# Minibinder substitutions against ArlR

The target was the response regulator ArlR.

Target sequence: MRILLVEDEKNLAMEIKSFMEVEGDICDLSGSLREASENLAVNPYDFVLLDLGLPDGDGLDLLEEISDYQERTSVIILTARSEVDDRVKGLQLGADDYLAKPFSLVELKARMQAILRRKSGWNRDLISIGDFEMDLNNKSISYQKEEIALTKKEFTLLHFMVINKNRVLNRFQLAEHLWGDHLEDDYQSNYIDVHIKNIRKKLGQYAPTDWLETVRGLGYKIKA

Starting minibinder: SEEAAHKRAVQQYLRFAADIQRRIVDGEITLDELLREVQALADDFRRRGFGSLASKIEQFVQRYRGIIAGMVEEGRRYAAQ

Structure prediction before any mutation:
């Protein structure tokens, strides 16, 4: 995942960043609304962790900006501002959760995971996609109980698309999920397309894969 | 004000990015043209005092260069059909 942390307190910001990066995520820091606005305009983000009490204005203004042009981005408000009006305004502007300071990193992660589960619609260990079953705990996919061998990257890609079903995922989002730290070093121009092709080939030996849709110029979607 | 000028610069980049994406999809831009136009915009932002924005734009292109190259190649291939 790629995360934008909007927090002006440097020690807390570095603590959160280090925690997220241990898990293989990219965490960009912004100490101001101005810097956050720049990052949001330039980079794709899966999560924004937003402190409302920023030195150059009200963090709720940024939330309006996010809703205007980053609709797939999940937002958790992190703030000492606990007034009912601030919480209501944040949720009405599209925040997914609110977490009052002080908080633990374990609590923050649990809330992020709850948002991901809610947005996936997943409530079981098994997910049906087309004629296949995906086991999220065992990280496997099968047709009529026969397990189909996917590479780690192929499964990771398919899993990410499944939890974002019916949404077009662009190549920048897909590449960040698959390569992360290695993206600049080893990526070649068609690696996403090759992995999609291989998934279609391996699964297509058993059943149709037309639910794995190419949206030309935009990316890929799982149609469900 | 400086805040208003910065907001206009961000909006300018958003419009530029949308135009570049359309030209990529339609096969109307080469990678060399894209890289030159991005650098020119970043240089302009620096001259106007928006060096932080300029650097973020340059870092985006550096990070996703391989993906951008593939998208440009695909768009031009489709336009030739």
């Amino acid at each position: 995942m790629r995360i934008l942390l909007v927090e002006d307190e440097k020690n807390l910001a570095m603590e959160i960043k280090s925690f997220m990066e241990v898990e293989g995520d990219i965490c960009d820091l912004s100490g101001s609304l101005r810097e956050a606005s720049e990052n949001l305009a330039v980079n794709p983000y899966d999560f924004v962790l937003l402190d409302l009490g920023l030195p150059d204005g009200d963090g709720l203004d940024l939330l309006e900006e996010i809703s205007d042009y980053q609709e797939r981005t999940s937002v958790i408000i992190l703030t000492a501002r606990s007034e009912v009006d601030d919480r209501v305004k944040g949720l009405q502007l599209g925040a997914d959760d609110y977490l009052a300071k002080p908080f633990s990193l374990v609590e923050l992660k649990a809330r992020m995971q709850a948002i991901l589960r809610r947005k996936s619609g997943w409530n079981r260990d098994l997910i049906s996609i087309g004629d296949f079953e995906m086991d999220l705990n065992n990280k496997s996919i099968s047709y009529q109980k026969e397990e189909i061998a996917l590479t780690k990257k192929e499964f990771t890609l398919l899993h990410f698309m499944v939890i974002n079903k019916n949404r077009v995922l662009n190549r920048f989002q897909l590449a960040e999920h698959l390569w992360g730290d290695h993206l600049e070093d080893d990526y070649q121009s068609n690696y996403i397309d090759v992995h999609i092709k291989n998934i279609r080939k391996k699964l297509g030996q058993y059943a149709p894969t037309d639910w794995l849709e190419t949206v030309r110029g935009l990316g890929y979607k799982i149609k469900a | 004000s400086e805040e208003a000028a910065h907001k206009r610069a961000v909006q300018q980049y958003l419009r530029f990015a949308a135009d570049i994406q359309r030209r990529i999809v339609d096969g109307e831009i080469t990678l060399d043209e894209l890289l030159r136009e991005v650098q020119a915009l970043a240089d302009d932002f620096r001259r106007r005092g928006f060096g932080s924005l300029a650097s973020k734009i340059e870092q985006f292109v550096q990070r996703y260069r391989g993906i951008i190259a593939g998208m440009v190649e695909e768009g031009r291939r489709y336009a030739a059909q």

All structures and changes in binding described here came from computation, not experiment.

## The Glu38 patch and the flanking contacts

Step 1 made L53K, and the variant was expected to be a far weaker binder than its parent, the starting design. Binder Leu53 had rested against target Glu38. Lysine could in principle pair with that carboxylate, but no reliable complex emerged, suggesting that the position needed nonpolar packing more than charge.

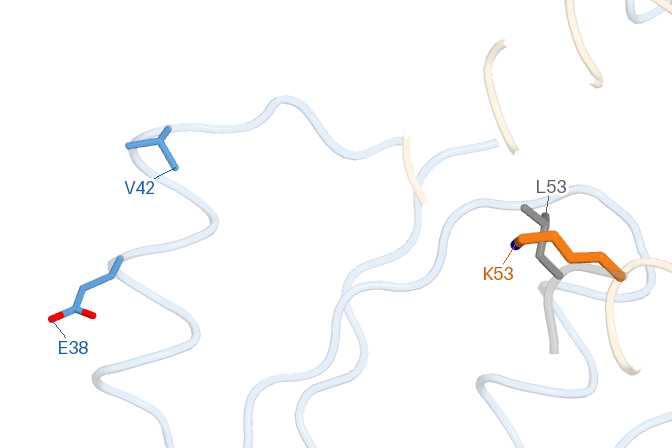
L53K beside target Glu38 and Val42, with the old side chain gray, the new one orange and target residues blue. Each close-up shows one of several predicted models, with close polar atoms joined by dashes; a bond that most other predictions lack is treated as absent in the text.

Step 2, L14M+V25A+Y78W, gave what was expected to be a stronger binder, and it became the parent. Met14 kept leucine's contacts with target Ala41 and Tyr69, and Trp78 lay against target Arg216 as tyrosine had. Ala25 lost contact with target Gly217 but kept its backbone hydrogen bond to Arg216, which gained a salt bridge from binder Asp26. No one substitution could be credited.

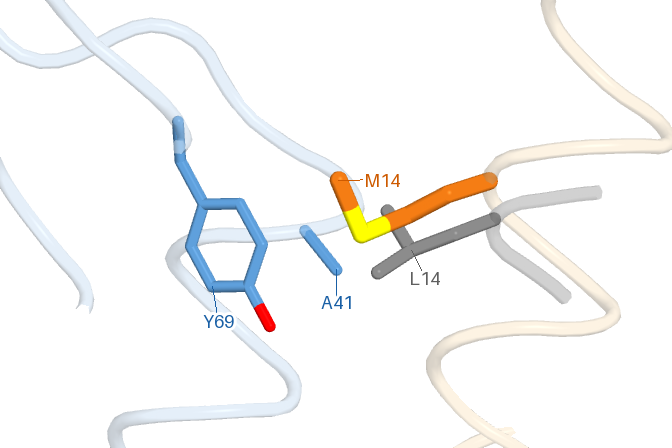
L14M with target Ala41 and Tyr69.

With Y13Q+D26L+L53A+I68Q, step 3 was expected to yield a much weaker binder. The side chains replaced had met target Ala41 and Val42, Arg216, Glu38 and Phe172, respectively. The variant could not be placed with confidence, plausibly because it gave up hydrophobic surface and a salt bridge together.

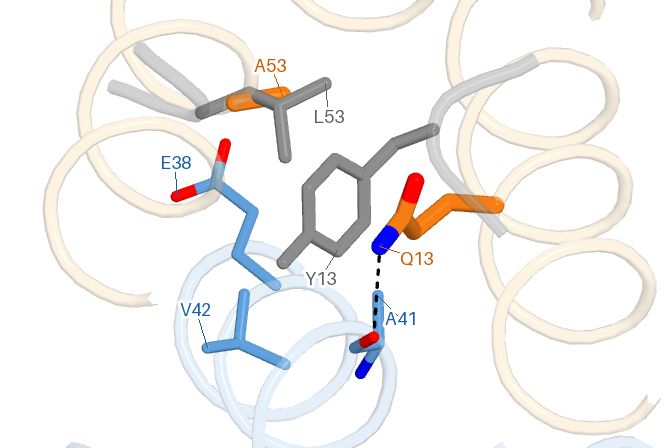
Y13Q and L53A near target Glu38, Ala41 and Val42.

## Around Phe172 and Glu176

Step 4 combined M14L+R63I+I67E+I68F and was also expected to produce a far weaker binder. In the parent, Arg63 had formed a salt bridge with target Glu176 and a hydrogen bond to the target's Gly180 backbone, while Ile67 and Ile68 covered target Phe172. The new binding mode was uncertain, but losing the arginine and putting an acid against an aromatic ring were plausible costs.

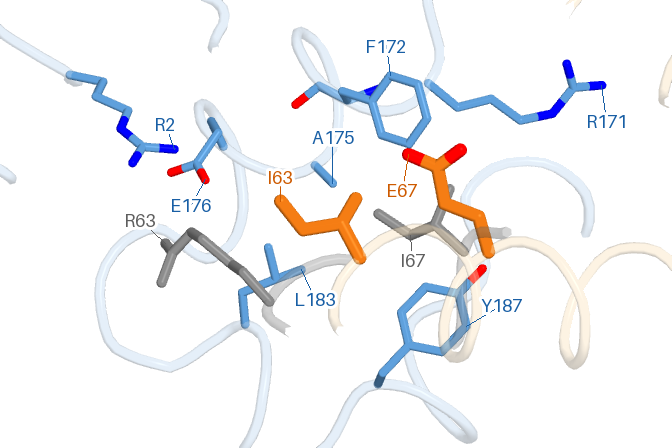
R63I and I67E laid onto the parent's pose, near target Arg171, Phe172, Glu176 and Leu183.

Step 5 tried E2A+S52D+R63M+Y64E, for an expected weaker binder. Ala2 lost the salt bridge to target Arg34, and Asp52 replaced a hydrogen bond to target Glu38 with a clash of like charges. Neither Met63 nor Glu64 held a steady contact. The binder shifted, and its Phe60 and Ile68 came away from target Phe172.

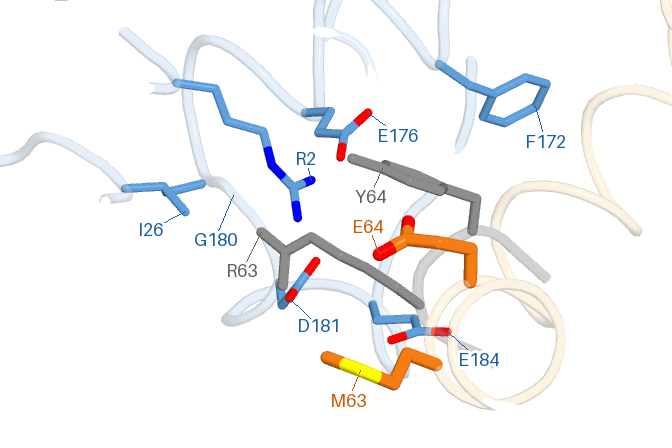
R63M and Y64E near target Arg2, Phe172 and Glu176.

A much weaker binder was expected from step 6, A25I+K56A+F60R+I68V. Ala56 still touched target Val42 but lost lysine's contacts with target Glu35, Glu38 and Asn39. Arg60 hydrogen-bonded to the Val42 backbone yet no longer reached target Phe172, which Val68 still met. Ile25 touched target Gly217, while the hydrogen bond and salt bridge to target Arg216 disappeared. The cost may have been spread across these sites.

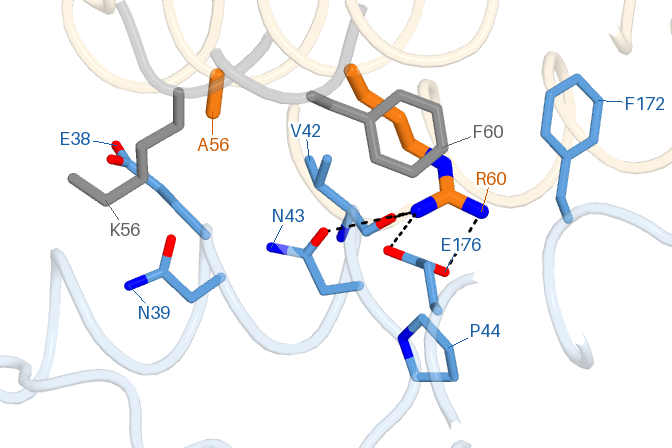
F60R and K56A near target Glu38, Asn39, Val42 and Phe172.

Step 7 made Y64H alone, and this design, expected to be a stronger binder, was carried forward. Histidine kept tyrosine's contact with target Phe172 and its hydrogen bond to Glu176, while giving up target Arg2 and Leu183. The smaller ring may have fitted more easily, though the contacts alone did not explain the gain.

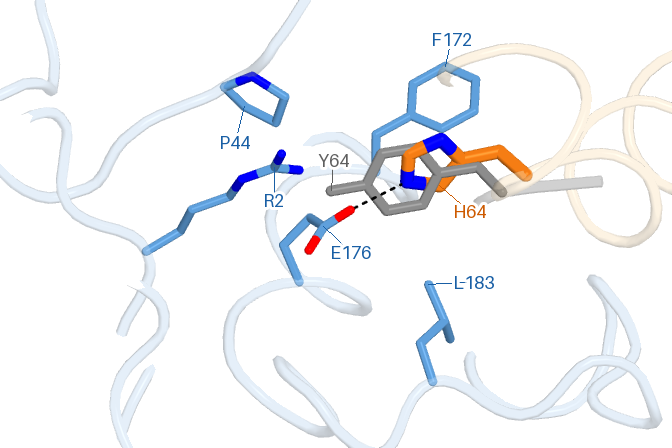
Y64H with target Arg2, Phe172, Glu176 and Leu183.

Step 8, K56G+F60W+I67N+W78Q, was expected to make a far weaker binder. No dependable complex was obtained. Glycine removed the side chain lying along target Glu38, Asn39 and Val42 and may have loosened the binder's third helix. The other substitutions enlarged the ring between target Val42 and Phe172 and placed polar groups where Ile67 and Trp78 had provided packing.

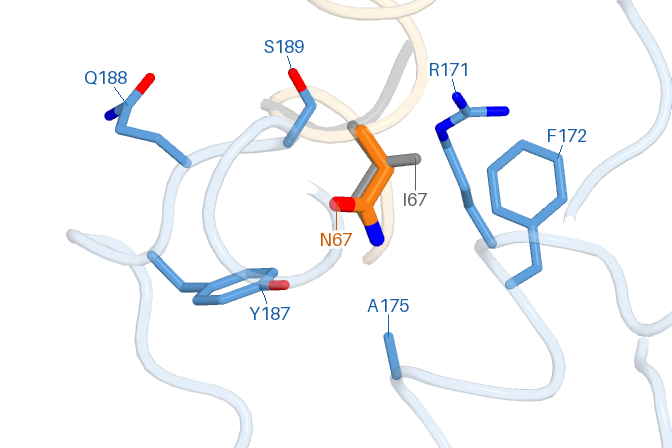
I67N laid onto the parent's pose, near target Arg171, Phe172 and Tyr187.

## Arg34, Tyr69 and the Tyr187 loop

After E2Q in step 9, the design was expected to be about as strong a binder as the parent, which was retained. The salt bridge to target Arg34 dwindled to a glancing contact, so this pair near the binder's N-terminus probably contributed little.

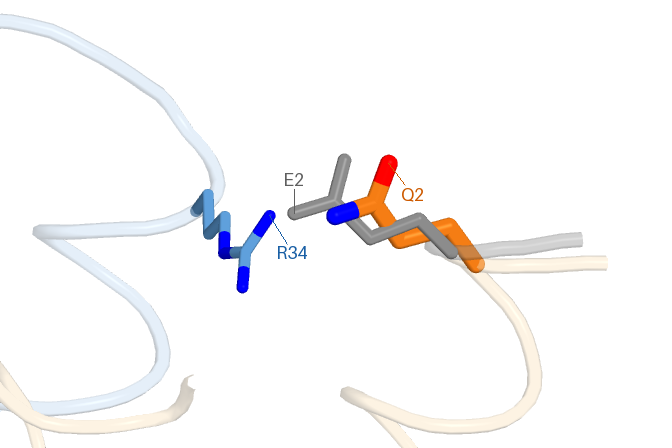
E2Q beside target Arg34.

Step 10, M14R+A25R+G66A+W78R, was likewise expected to be a comparable binder and was not kept. Arg14 preserved contact with target Ala41 and Tyr69 and added a salt bridge to target Glu65. Arg25 met target Gly217 and Leu218 but lost the hydrogen bond to Arg216, which Arg78 only grazed. Ala66 settled against target Tyr187. Gains and losses may have cancelled.

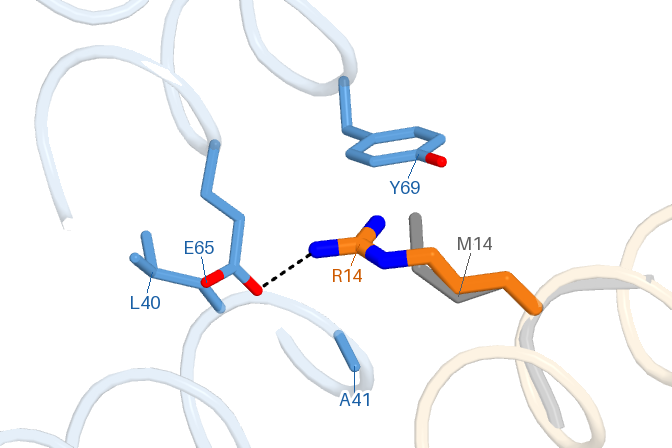
M14R with target Ala41, Glu65 and Tyr69.

Step 11 introduced Y13L+F50I+S52T+I67R, with a much weaker binder expected. Leu13 lost target Val42, Ile50 stayed marginal, and Thr52 kept the hydrogen bond to target Glu38. Arg67 left target Arg171 and formed a salt bridge with Glu176, while binder Lys56 lost its own to Glu38. The new charge pair apparently could not offset the disruption.

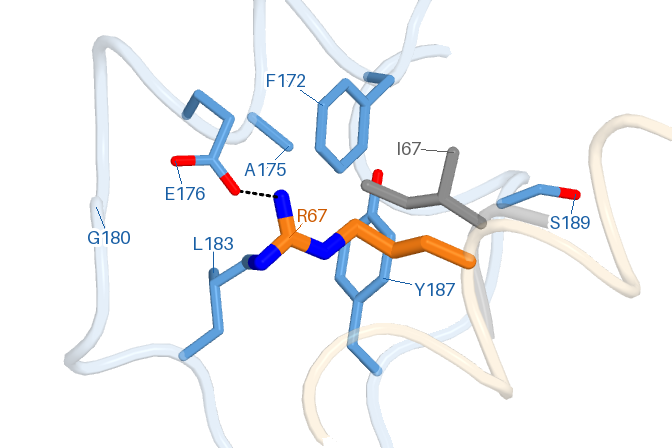
I67R with target Phe172, Ala175, Glu176, Leu183 and Tyr187.

## The surface from Val42 to Leu183

The single substitution R63Y in step 12 was expected to give a weaker binder. Tyrosine still touched target Leu183 but lost the Glu176 salt bridge and the hydrogen bond to the Gly180 backbone. Those polar contacts seemed worth more than relief from the positive charge of nearby target Arg2.

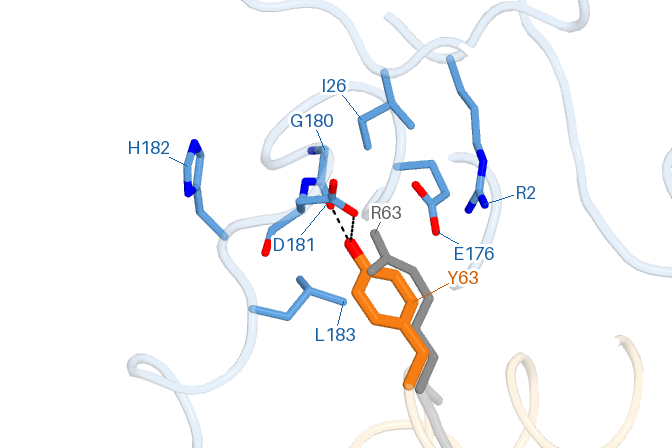
R63Y near target Arg2, Glu176, Gly180 and Leu183.

From step 13, S52M+F60H+R63L+E74K, a far weaker binder was expected. Leu63 also retained only target Leu183, and Met52 traded the hydrogen bond to target Glu38 for contact with Glu35. His60 still spanned target Val42 and Phe172. Lys74 paired with target Asp193 but faced Arg171, glutamate's former partner, with a like charge. Only the loss of Arg63 had been tested separately.

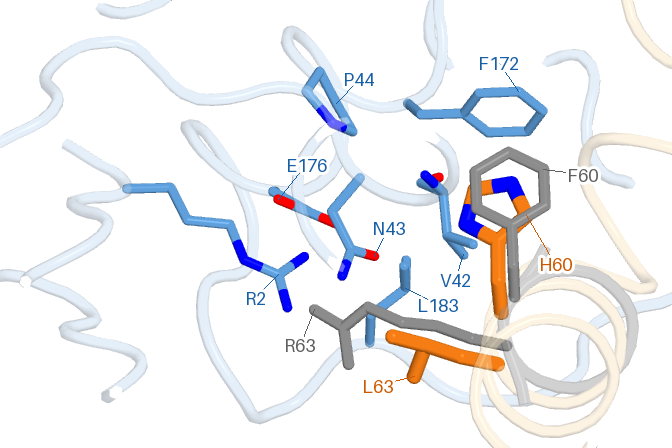
R63L and F60H near target Val42, Phe172, Glu176 and Leu183.

Step 14 made K56E+R63E+A69L, which was expected to be a much weaker binder. Its placement on the target was unresolved. The charge reversals put acids where the parent had paired with target Glu38 and Glu176, making repulsion a likely cause. Binder Ala69 had made no lasting contact.

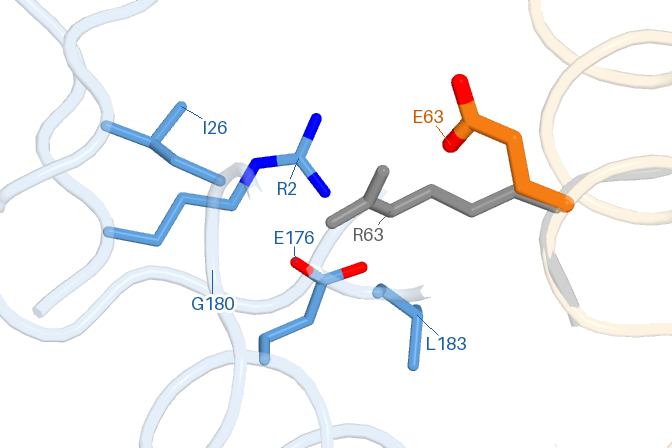
R63E laid onto the parent's pose, near target Arg2, Glu176 and Leu183.

For step 15, F60L+H64Y+W78Q, the expectation was a far weaker binder. Leu60 and Gln78 kept their predecessors' partners, and Tyr64 reached target Ala175 and the Gly180 backbone. However, binder Ala25 lost its hydrogen bond to target Arg216, and binder Glu74 its salt bridge to target Arg171. Restoring tyrosine undid step 7, and the smaller residues at 60 and 78 may have covered less surface.

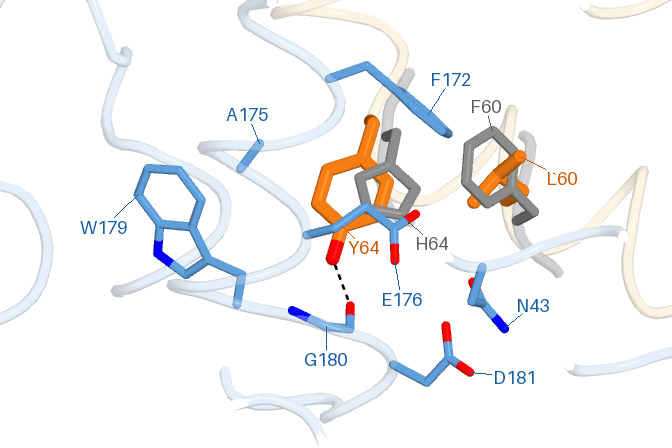
H64Y and F60L near target Phe172, Ala175, Glu176 and Gly180.

Step 16 tested I67Q, and a weaker binder was expected. Glutamine stayed against target Phe172 and hydrogen-bonded to the backbone of target Asn190 and Ile192, but left Arg171 and Tyr187. Binder Glu74 again lost its salt bridge. The site appeared to prefer compact hydrophobic packing to extra hydrogen bonds.

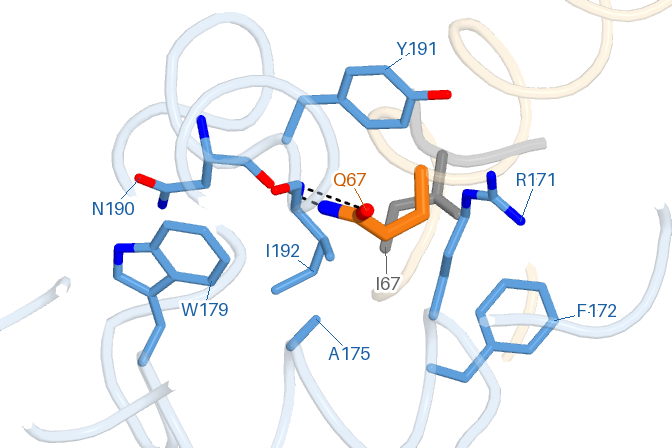
I67Q with target Arg171, Phe172, Asn190 and Ile192.

## The helix bearing Ala41 and Val42

Step 17, K56I, was expected to be a stronger binder and replaced the parent. Isoleucine lay against the same target Glu38, Asn39 and Val42 without lysine's salt bridge, suggesting that packing mattered more here than charge. Elsewhere, binder Gln21 gained a hydrogen bond to the target's Gly217 backbone, and binder Tyr13 lost target Ala41.

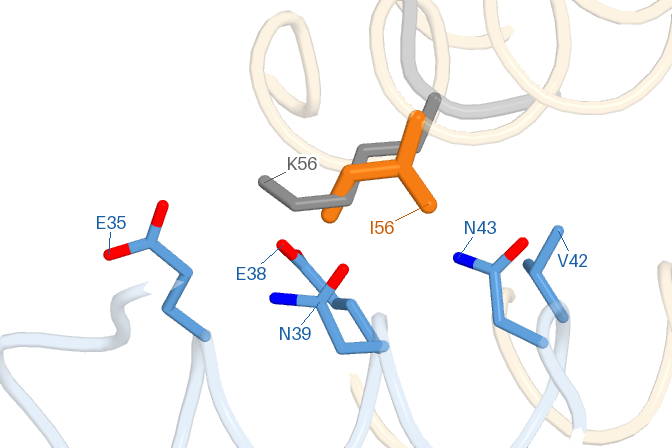
K56I with target Glu38, Asn39 and Val42.

Step 18 added Y13W+F50Y+S55N+G66A, giving an expected stronger binder that was kept. Trp13 covered both target Ala41 and Val42 and hydrogen-bonded to the Ala41 backbone, as an indole NH can. Ala66 met target Ser189, and binder Ile67 touched target Tyr187. Tyr50 only brushed target Arg34, and position 55 remained out of steady contact. Tryptophan was a plausible contributor but was never tested alone.

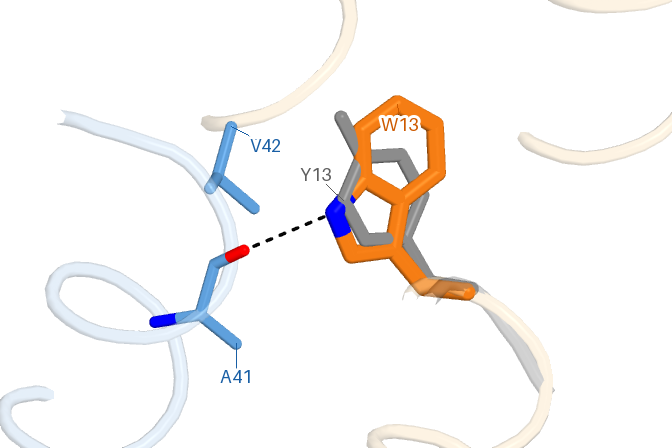
Y13W against target Ala41 and Val42.

## What the predictions favored on ArlR

The best design came from step 18. It carried the substitutions of steps 2, 7, 17 and 18, had a confidently modelled interface, and was expected to be a far stronger binder than the start.

Final minibinder: SEEAAHKRAVQQWMRFAADIQRRIADGEITLDELLREVQALADDFRRRGYGSLANIIEQFVQRHRAIIAGMVEEGRRWAAQ

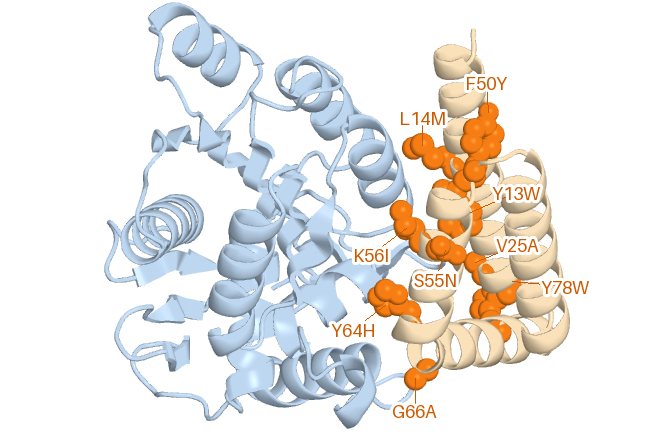
The final complex, with the target pale blue, the binder pale orange and the side chains that differ from the start as orange spheres.

The predictions favored hydrophobic cover over the target's Glu38–Val42 stretch and around Phe172. Single substitutions supported binder Leu53 and Ile56 over lysine, Ile67 over glutamine, and His64 over tyrosine. They also favored keeping Arg63, with its bonds to target Glu176 and Gly180.

Evidence from combined substitutions was less direct. It favored large aromatics at binder positions 13, 60 and 78, against target Ala41, Val42, Phe172 and Arg216. The best design also kept Ile68 on Phe172, Ala25 and Asp26 at Arg216, and Glu74 at target Arg171. Binder position 2 tolerated losing its charge, and position 14 appeared adaptable.

The predictions argued against acids facing target Glu38 or Glu176, against stripping bulk from the central contacts, and against trading hydrophobic fit for an extra salt bridge or hydrogen bond.